Biochemist: What is the target here?

Structural biologist: An N-acetyltransferase domain-containing protein from Flavobacterium, and the sequence may be just one domain of it. Enzymes of this family move an acetyl group from acetyl-CoA onto an acceptor.

Biochemist: These are the two chains. The binder is a nanobody, and both are numbered straight along the sequence shown, not by an antibody scheme.
Target: MNVTPTIERVTIKDAAEISDLILNNASFYLRSHYSDAQWRVFKRYYSIETIQQKILKQQMFCAKLGNTIVGTIAIDHDYVVGFYTHVDYANKGIGSKLLRYIEKEAQEMGHSEIYLASSPVGVDFYLKFGWQIVEELAIEYLGVPFVETVMKKRLQSMD
Starting nanobody: QVQLQESGGGLVQPGGSLRLSCAASGSSFGFARLGWYRQAPGKQREQVATILGSGNTDYADSVKGRFTISRDNAKNTVYLQMNSLKPEDTAVYYCNAEVKFAFFGELDSWGQGTQVTVSS

Predicted starting complex, target first:
């Protein structure tokens, strides 16, 4: 029957499933926008080993339907990172639920404003959810250049 | 590419004040998490103060009430106002800027450091 996803804190044992979710999502949506060099760097950044390290360092959450992780999102101080949804669960509102969840977490942490850097394919999604473009940066990961769009969102009090 | 340069260190008597500055070049960092860290001889580098893009600050217990971090995004500069200095504050002070990019990527930049010495 219809089950609403639950959102919970990630643990180390989730790293393999999270790595697979991220790489499948990126393979589907991002791969065609990356060179071979960019894709190799991207895959290295989201390996199981790297995800394990980030779980220990950041506040990472996942959305679950039953025992299946269907999306991830994390926050590191006032930065939103690691935001991905499972390719097979598109158009089920999982992305919006995760984004609203992390905005609430950020408010509870005392932030009035939060930031992220978006790949080119993600910018329109964040604009739709009230994020604003700050600037575009060219940065290097392991000697390979990437262009990302820094975005921000002002957080409002909720009653 | 963000490059950081500290200034304002020096020799000061106990109870004195210094203001450290850290200028960034290369790009705007108004959204970066900025911080001051210090390392005394024979000790590990420790956080002194941080300030987020949102303006929220955090301080080490040993400096609360004496040190104030602030940022001027128009000048791409972060400051550390140090009052009521003690010999225990003697260290090399480092500026740090951290930006998280995309899907777990990050840029973490450090200055070269400026010496602060508190002695009579």
């Amino acid at each position: 029957m219809n089950v609403t996803p639950t959102i919970e804190r990630v643990t180390i044992k989730d790293a393999a499933e999270i790595s697979d979710l991220i790489l499948n999502n990126a393979s589907f949506y991002l791969r065609s926008h990356y060179s071979d060099a960019q894709w190799r760097v991207f895959k290295r950044y989201y390996s199981i080993e790297t995800i394990q390290q980030k779980i220990l360092k950041q506040q990472m959450f996942c959305a679950k339907l039953g025992n299946t992780i269907v999306g991830t999102i994390a926050i590191d101080h006032d930065y939103v990172v690691g935001f991905y949804t499972h390719v097979d669960y598109a158009n089920k509102g999982i992305g919006s639920k995760l984004l609203r969840y992390i905005e609430k977490e950020a408010q509870e942490m005392g932030h009035s404003e939060i930031y992220l850097a978006s790949s080119p394919v993600g910018v329109d999604f964040y604009l739709k959810f009230g994020w604003q473009i700050v600037e575009e940066l060219a940065i290097e990961y392991l000697g390979v250049p990437f262009v990302e769009t820094v975005m921000k969102k002002r957080l409002q009090s909720m009653d | 590419q963000v490059q950081l340069q500290e200034s304002g260190g020096g020799l000061v008597q106990p109870g004195g004040s210094l203001r450290l500055s850290c200028a960034a070049s290369g790009s705007s960092f108004g959204f970066a998490r900025l911080g001051w860290y210090r390392q005394a001889p024979g000790k590990q580098r420790e956080q002194v103060a941080t300030i987020l893009g949102s303006g929220n600050t955090d301080y080490a217990d040993s400096v609360k009430g004496r040190f104030t971090i602030s940022r001027d995004n128009a000048k791409n500069t972060v400051y550390l106002q140090m009052n009521s200095l003690k010999p225990e504050d003697t260290a090399v002070y480092y500026c740090n800027a951290e930006v998280k990019f995309a899907f777990f990527g990050e840029l973490d930049s450090w200055g070269q450091g400026t010496q602060v010495t508190v002695s009579s």
Where does the nanobody sit?

Structural biologist: Mostly on target strands, with help from a helix and nearby loops. The site mixes greasy and aromatic residues (F42, Y45, Y79, L137, I139, F146) with acidic ones (D76, E113, E135, E148). In the starting model, the binder's F31 in CDR1 and F101 in CDR3 cover much of the greasy part, while its K100 forms a salt bridge with target D76. Poses and outcomes alike are computed, not measured, so whether any of these designs truly binds is unknown.

Biochemist: Take F103S/F104T, two neighbours in CDR3. Rate it as positive, negative or null for affinity.

Structural biologist: Positive, by prediction, and it becomes the current lead. F103 packs against target L30, F42, Y46, Y84 and S119, whereas S103 gives that up and hydrogen-bonds to E148. F104 makes little contact, but T104 packs on F42, Y45 and F146. A small polar side chain plausibly suits the acidic E148 better than a phenyl ring does, though the pair can't be split into separate credits.

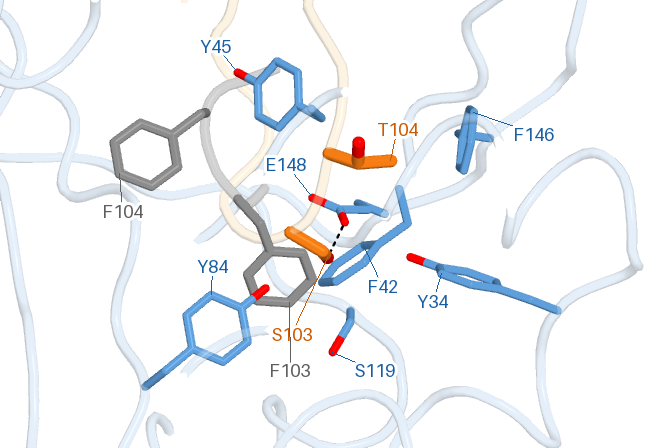
Close-up of F103S/F104T, with the old side chains gray, the new ones orange and target residues, including F42, Y45, F146 and E148, in blue. Here and below, any dashes link polar atoms that lie close in one sampled model; the discussion ignores those that don't recur across predictions.

Biochemist: Now L52I/S54Y in CDR2. Is binding lost?

Structural biologist: Yes, the prediction is a steep decline, so the lead stays. In the lead, L52 packs on target H77 and D78, and S54 on E113. The mutant has no reliably placed complex, so its new contacts can't be read. Tyrosine is much bulkier than serine, which may matter, but the data don't separate the two substitutions.

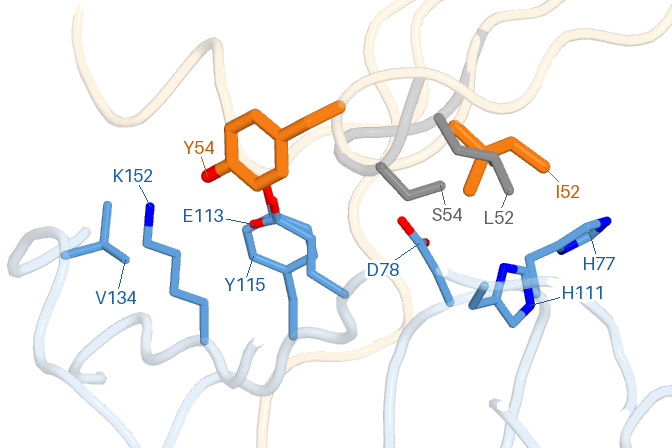
Close-up of L52I/S54Y laid onto the earlier design's pose, near target H77, D78, E113 and Y115.

Biochemist: Imagine a version that differs from the current lead only by F101Y, in CDR3. How would its affinity compare?

Structural biologist: Much lower, by prediction; the lead is kept. F101 packs on target A117, L137, I139, F146, V147 and E148. Y101 keeps only the first three. The added hydroxyl is probably a poor match for such greasy surroundings. T104 picks up hydrogen bonds to E148, but they don't rescue the result.

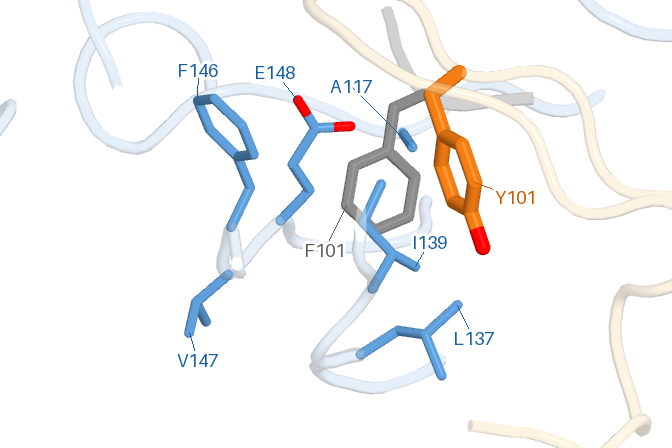
Close-up of F101Y with target A117, L137, I139, F146, V147 and E148.

Biochemist: Does the G105A mutant, also in CDR3, hold on to the target more tightly?

Structural biologist: Seemingly not; its predicted grip loosens, and the lead stands. G105 only brushes target Y45, I139 and Y141, while A105 packs on Y141. Meanwhile F101 loses V147, T104 loses Y45, and the S103 backbone loses its hydrogen bond to Y46. Even one extra methyl may be enough to shift the neighbouring loop residues.

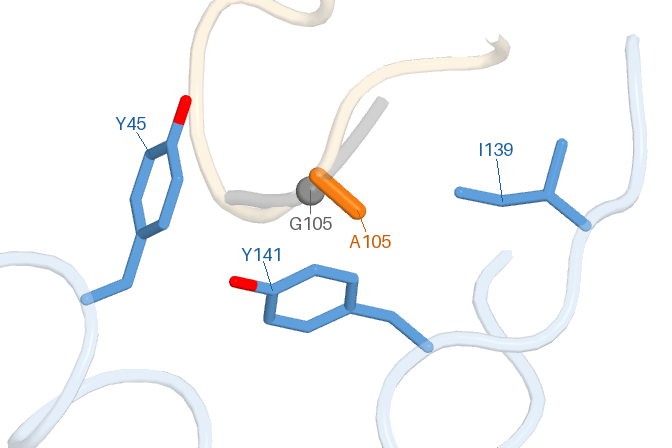
Close-up of G105A with target Y45, I139 and Y141.

Biochemist: So if I introduce F31I/F101G, spanning CDR1 and CDR3, does binding go down?

Structural biologist: Yes, it drops sharply in the predictions, and the lead doesn't change. F31 packs on target Y115, V134, E135 and V150, and its backbone hydrogen-bonds to Y79. F101 fills the greasy patch around L137 and I139. The substitutions remove both aromatic rings, a likely reason for the loss, but the mutant's pose is too uncertain to show which matters more.

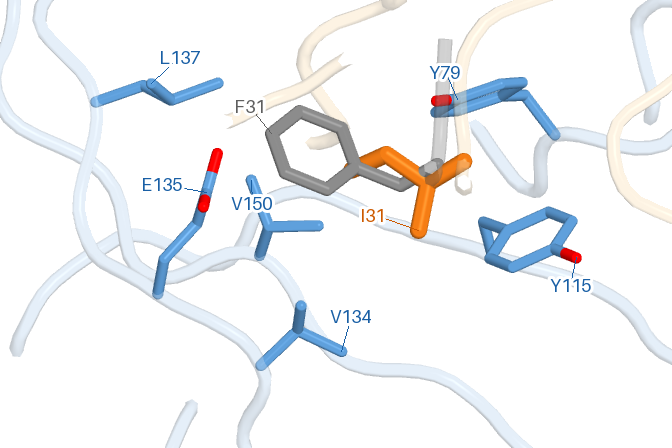
Close-up of F31I with target Y79, Y115, V134, E135, L137 and V150.

Biochemist: Comment on whether S28Y/F31I, both in CDR1, favours or disfavours binding.

Structural biologist: It is predicted to disfavour binding strongly, so the lead is retained. S28 lies near target E135 with little contact, and F31 has the role just described. Again the modelled complex isn't dependable. F31I is common to both failures, which makes F31 look important, but each time it came with a partner.

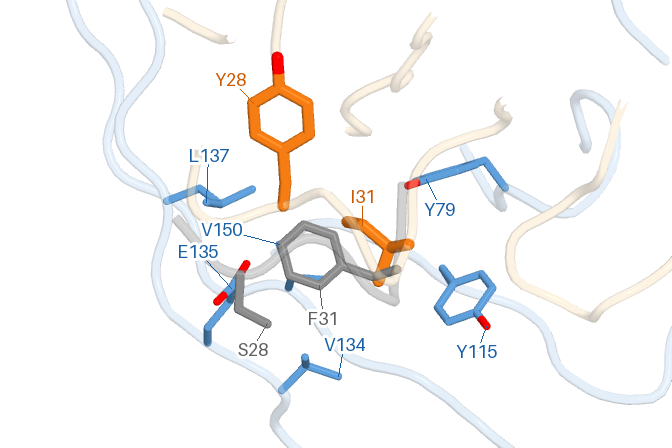
Close-up of F31I/S28Y with target Y79, Y115, V134, E135, L137 and V150.

Biochemist: Rate A102Y, in CDR3, as positive, negative or null for affinity.

Structural biologist: Negative, most likely, and by a wide margin; the lead holds. The backbone of A102 hydrogen-bonds to target Y46 and E148, and pairs with the backbone of A117. Y102 keeps the first two, loses the A117 pairing, and packs on F83, Y84, A117 and S119. So it gains contacts and still fares far worse. The large ring probably crowds a spot that suits alanine, since V99 and F101 each lose a packing partner.

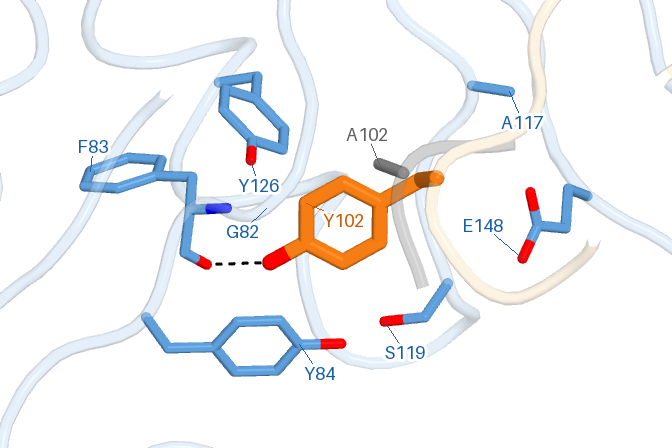
Close-up of A102Y with target F83, Y84, A117, S119 and E148.

Biochemist: S28I/G105D pairs CDR1 with CDR3. Is binding lost?

Structural biologist: Yes, a large decline is predicted, and the lead remains. Neither S28 nor G105 makes much contact in the lead, and the mutant's placement can't be trusted, so the contacts don't explain the fall. G105A alone already hurt, so a larger, charged side chain there is a reasonable suspect, but S28I isn't cleared.

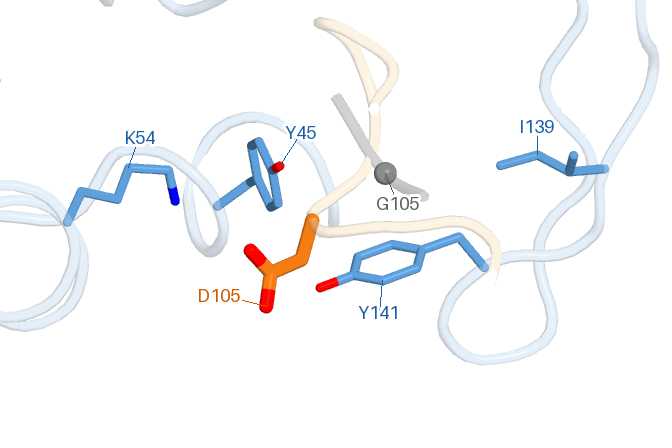
Close-up of G105D laid onto the earlier design's pose, near target Y45, K54, I139 and Y141.

Biochemist: Imagine a version that differs from the current lead only by G53P/K100Y, in CDR2 and CDR3. How would its affinity compare?

Structural biologist: Roughly unchanged, by prediction, so it isn't carried forward. The G53 backbone hydrogen-bonds to target D78 and Y115; P53 only packs on Y115. K100 gives up its salt bridge with D76, but Y100 hydrogen-bonds to Y45 and K54 and packs on Y45, Y79 and V81. Gains and losses may simply offset each other.

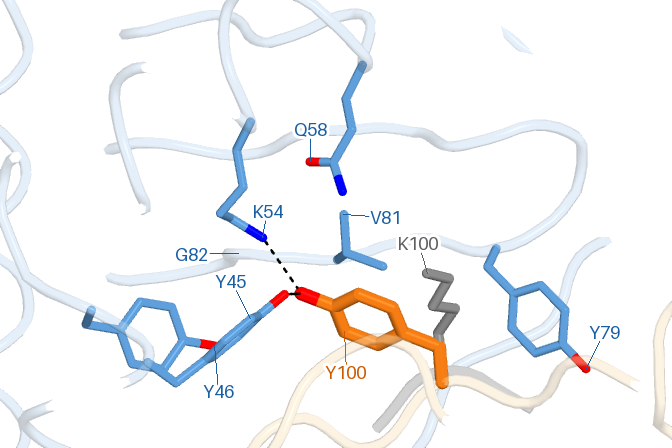
Close-up of K100Y with target Y45, Y46, K54, Y79 and V81.

Biochemist: Does the S54H/K100M mutant hold on to the target more tightly?

Structural biologist: Seemingly not; its predicted grip loosens badly, and the lead is unchanged. S54 packs on target E113, and K100 pairs with D76 and packs on Y79. The mutant gives no trustworthy pose. Losing the salt bridge is not a sufficient explanation, because K100Y also forfeits it and its mutant held level. The cause stays open.

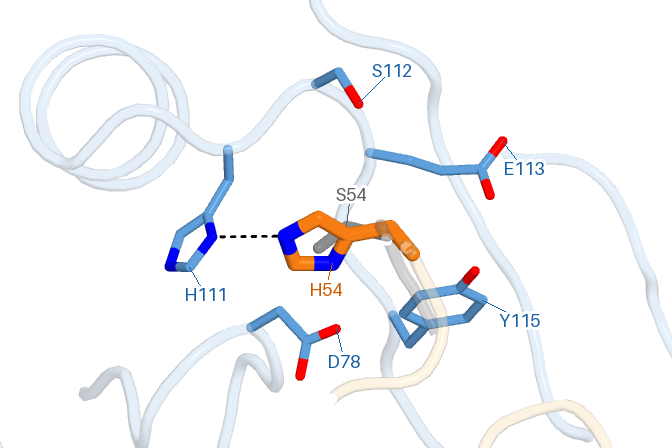
Close-up of S54H with target D78, H111, S112, E113 and Y115.

Biochemist: So if I introduce R33M/T104M, in CDR1 and CDR3, does binding go down?

Structural biologist: Yes, it is expected to drop, and the lead stays. Residue 33 packs on target H77 either way. T104 touches F42, Y45 and F146, while M104 touches Y141 and F146. F101 loses its packing on F146 and V147. The longer methionine may be disturbing F101, though R33M can't be excluded.

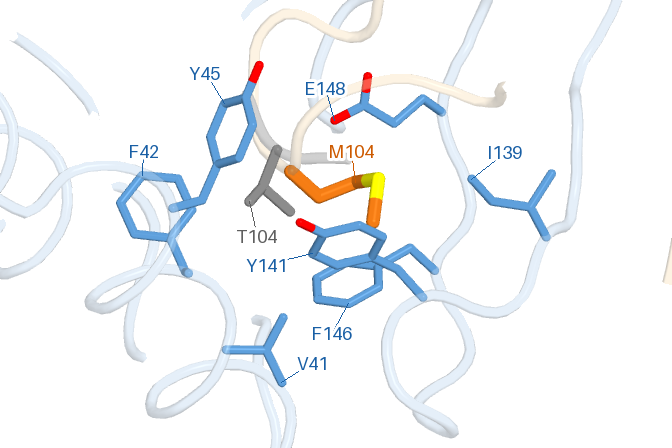
Close-up of T104M with target F42, Y45, I139, Y141 and F146.

Biochemist: Comment on whether S28L/F101G favours or disfavours binding.

Structural biologist: It strongly disfavours binding in the predictions, so the lead is kept. Glycine has no side chain to cover target L137, I139 and F146, which is a likely contributor. With the pose unreliable and S28L alongside, that remains an inference.

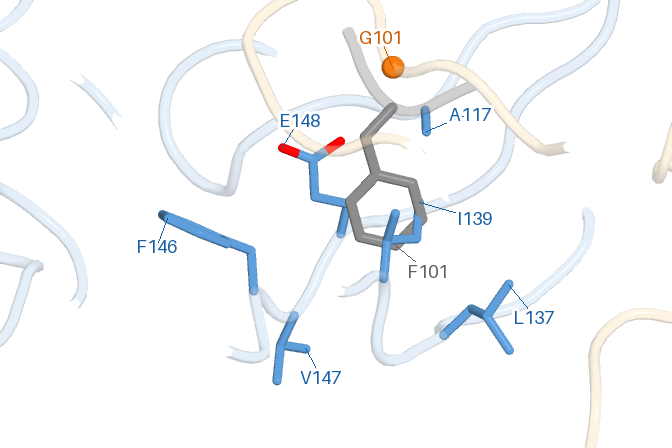
Close-up of F101G with target A117, L137, I139, F146, V147 and E148.

Biochemist: Rate S54F/K100I, in CDR2 and CDR3, as positive, negative or null for affinity.

Structural biologist: Negative, most likely, and heavily so; the lead survives. Both residues have the contacts already described, to target E113 for S54 and to D76 and Y79 for K100. The mutant's pose is again unreadable. A greasy ring beside the acidic E113 seems a poor trade for serine, but K100I could be just as responsible.

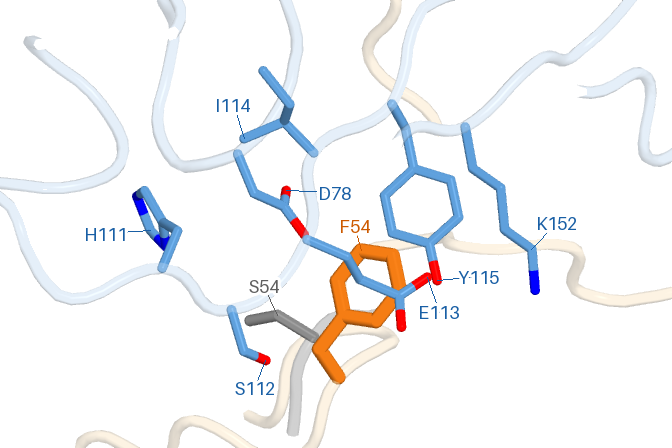
Close-up of S54F laid onto the earlier design's pose, near target D78, H111, E113 and Y115.

Biochemist: N56R is a single substitution in CDR2. Is binding lost?

Structural biologist: No, a gain is predicted, and N56R joins the lead. The N56 side chain hydrogen-bonds to target H111 and the backbone of G110. R56 keeps both and adds the backbone of M109. Arginine's longer, polar side chain plausibly reaches more of this loop. The gain comes despite F31 losing V134 and L52 losing H77.

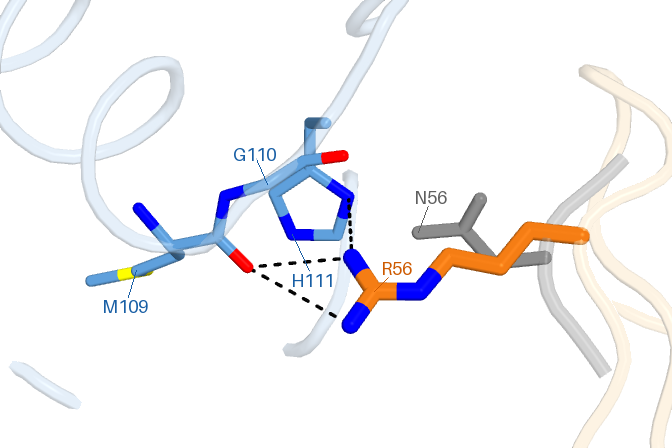
Close-up of N56R with target M109, G110 and H111.

Biochemist: Imagine a version that differs from the current lead only by E98I/K100H, both in CDR3. How would its affinity compare?

Structural biologist: Higher, by prediction, so it becomes the lead. E98 sits near target D76, negative beside negative, while I98 makes no steady contact. H100 still packs on D76, Y79 and V81, but without K100's salt bridge. Removing the E98 repulsion probably helps, although the two effects can't be separated, and the binder's own E106 now lies close to D76.

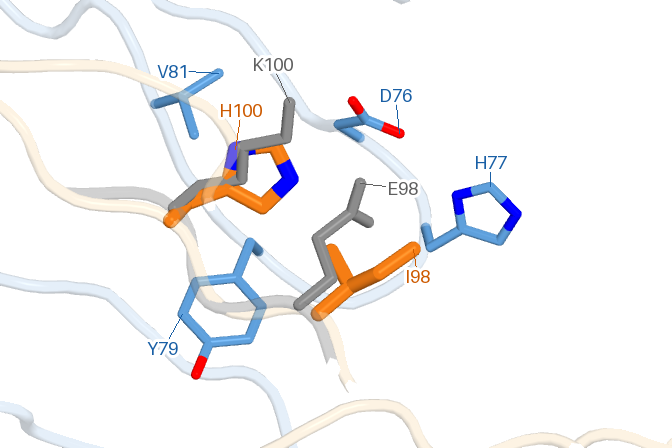
Close-up of K100H/E98I with target D76, H77, Y79 and V81.

Biochemist: So which design comes out best overall?

Structural biologist: That one, carrying N56R, E98I, K100H, F103S and F104T. It is predicted to be far better than the starting nanobody, with a confidently modelled interface.
Best design: QVQLQESGGGLVQPGGSLRLSCAASGSSFGFARLGWYRQAPGKQREQVATILGSGRTDYADSVKGRFTISRDNAKNTVYLQMNSLKPEDTAVYYCNAIVHFASTGELDSWGQGTQVTVSS

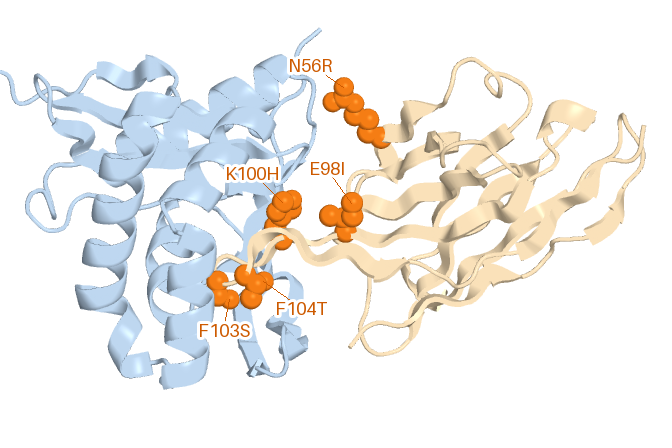
The whole final complex, with the target pale blue, the binder pale orange and the side chains that differ from the start shown as orange spheres.

Biochemist: What does this target want from a binder?

Structural biologist: The predictions favor a phenylalanine at 101, against target L137, I139 and F146; tyrosine alone fails there, and glycine fails in pairs. They also favor keeping F31 over Y79 and Y115, though isoleucine was only seen alongside other substitutions. Position 102 wants to stay small, and 105 is best left as glycine. At 56, a long polar side chain such as arginine suits the 109–111 loop. Serine at 103 and threonine at 104 look good together, near E148 and F146.

Biochemist: And what should I avoid?

Structural biologist: Bulk at 102, any side chain at 105, and probably negative charge near target D76. Be wary of replacing S54 or S28: every mutant that did so fell sharply, but always with a second substitution. Position 100 is subtler. Histidine and tyrosine appear in mutants that gain or hold level, methionine and isoleucine in ones that fail, so a ring that can pack on Y79 and V81 may serve better than a plain greasy chain. That too rests on paired substitutions, so single ones would be the fair check.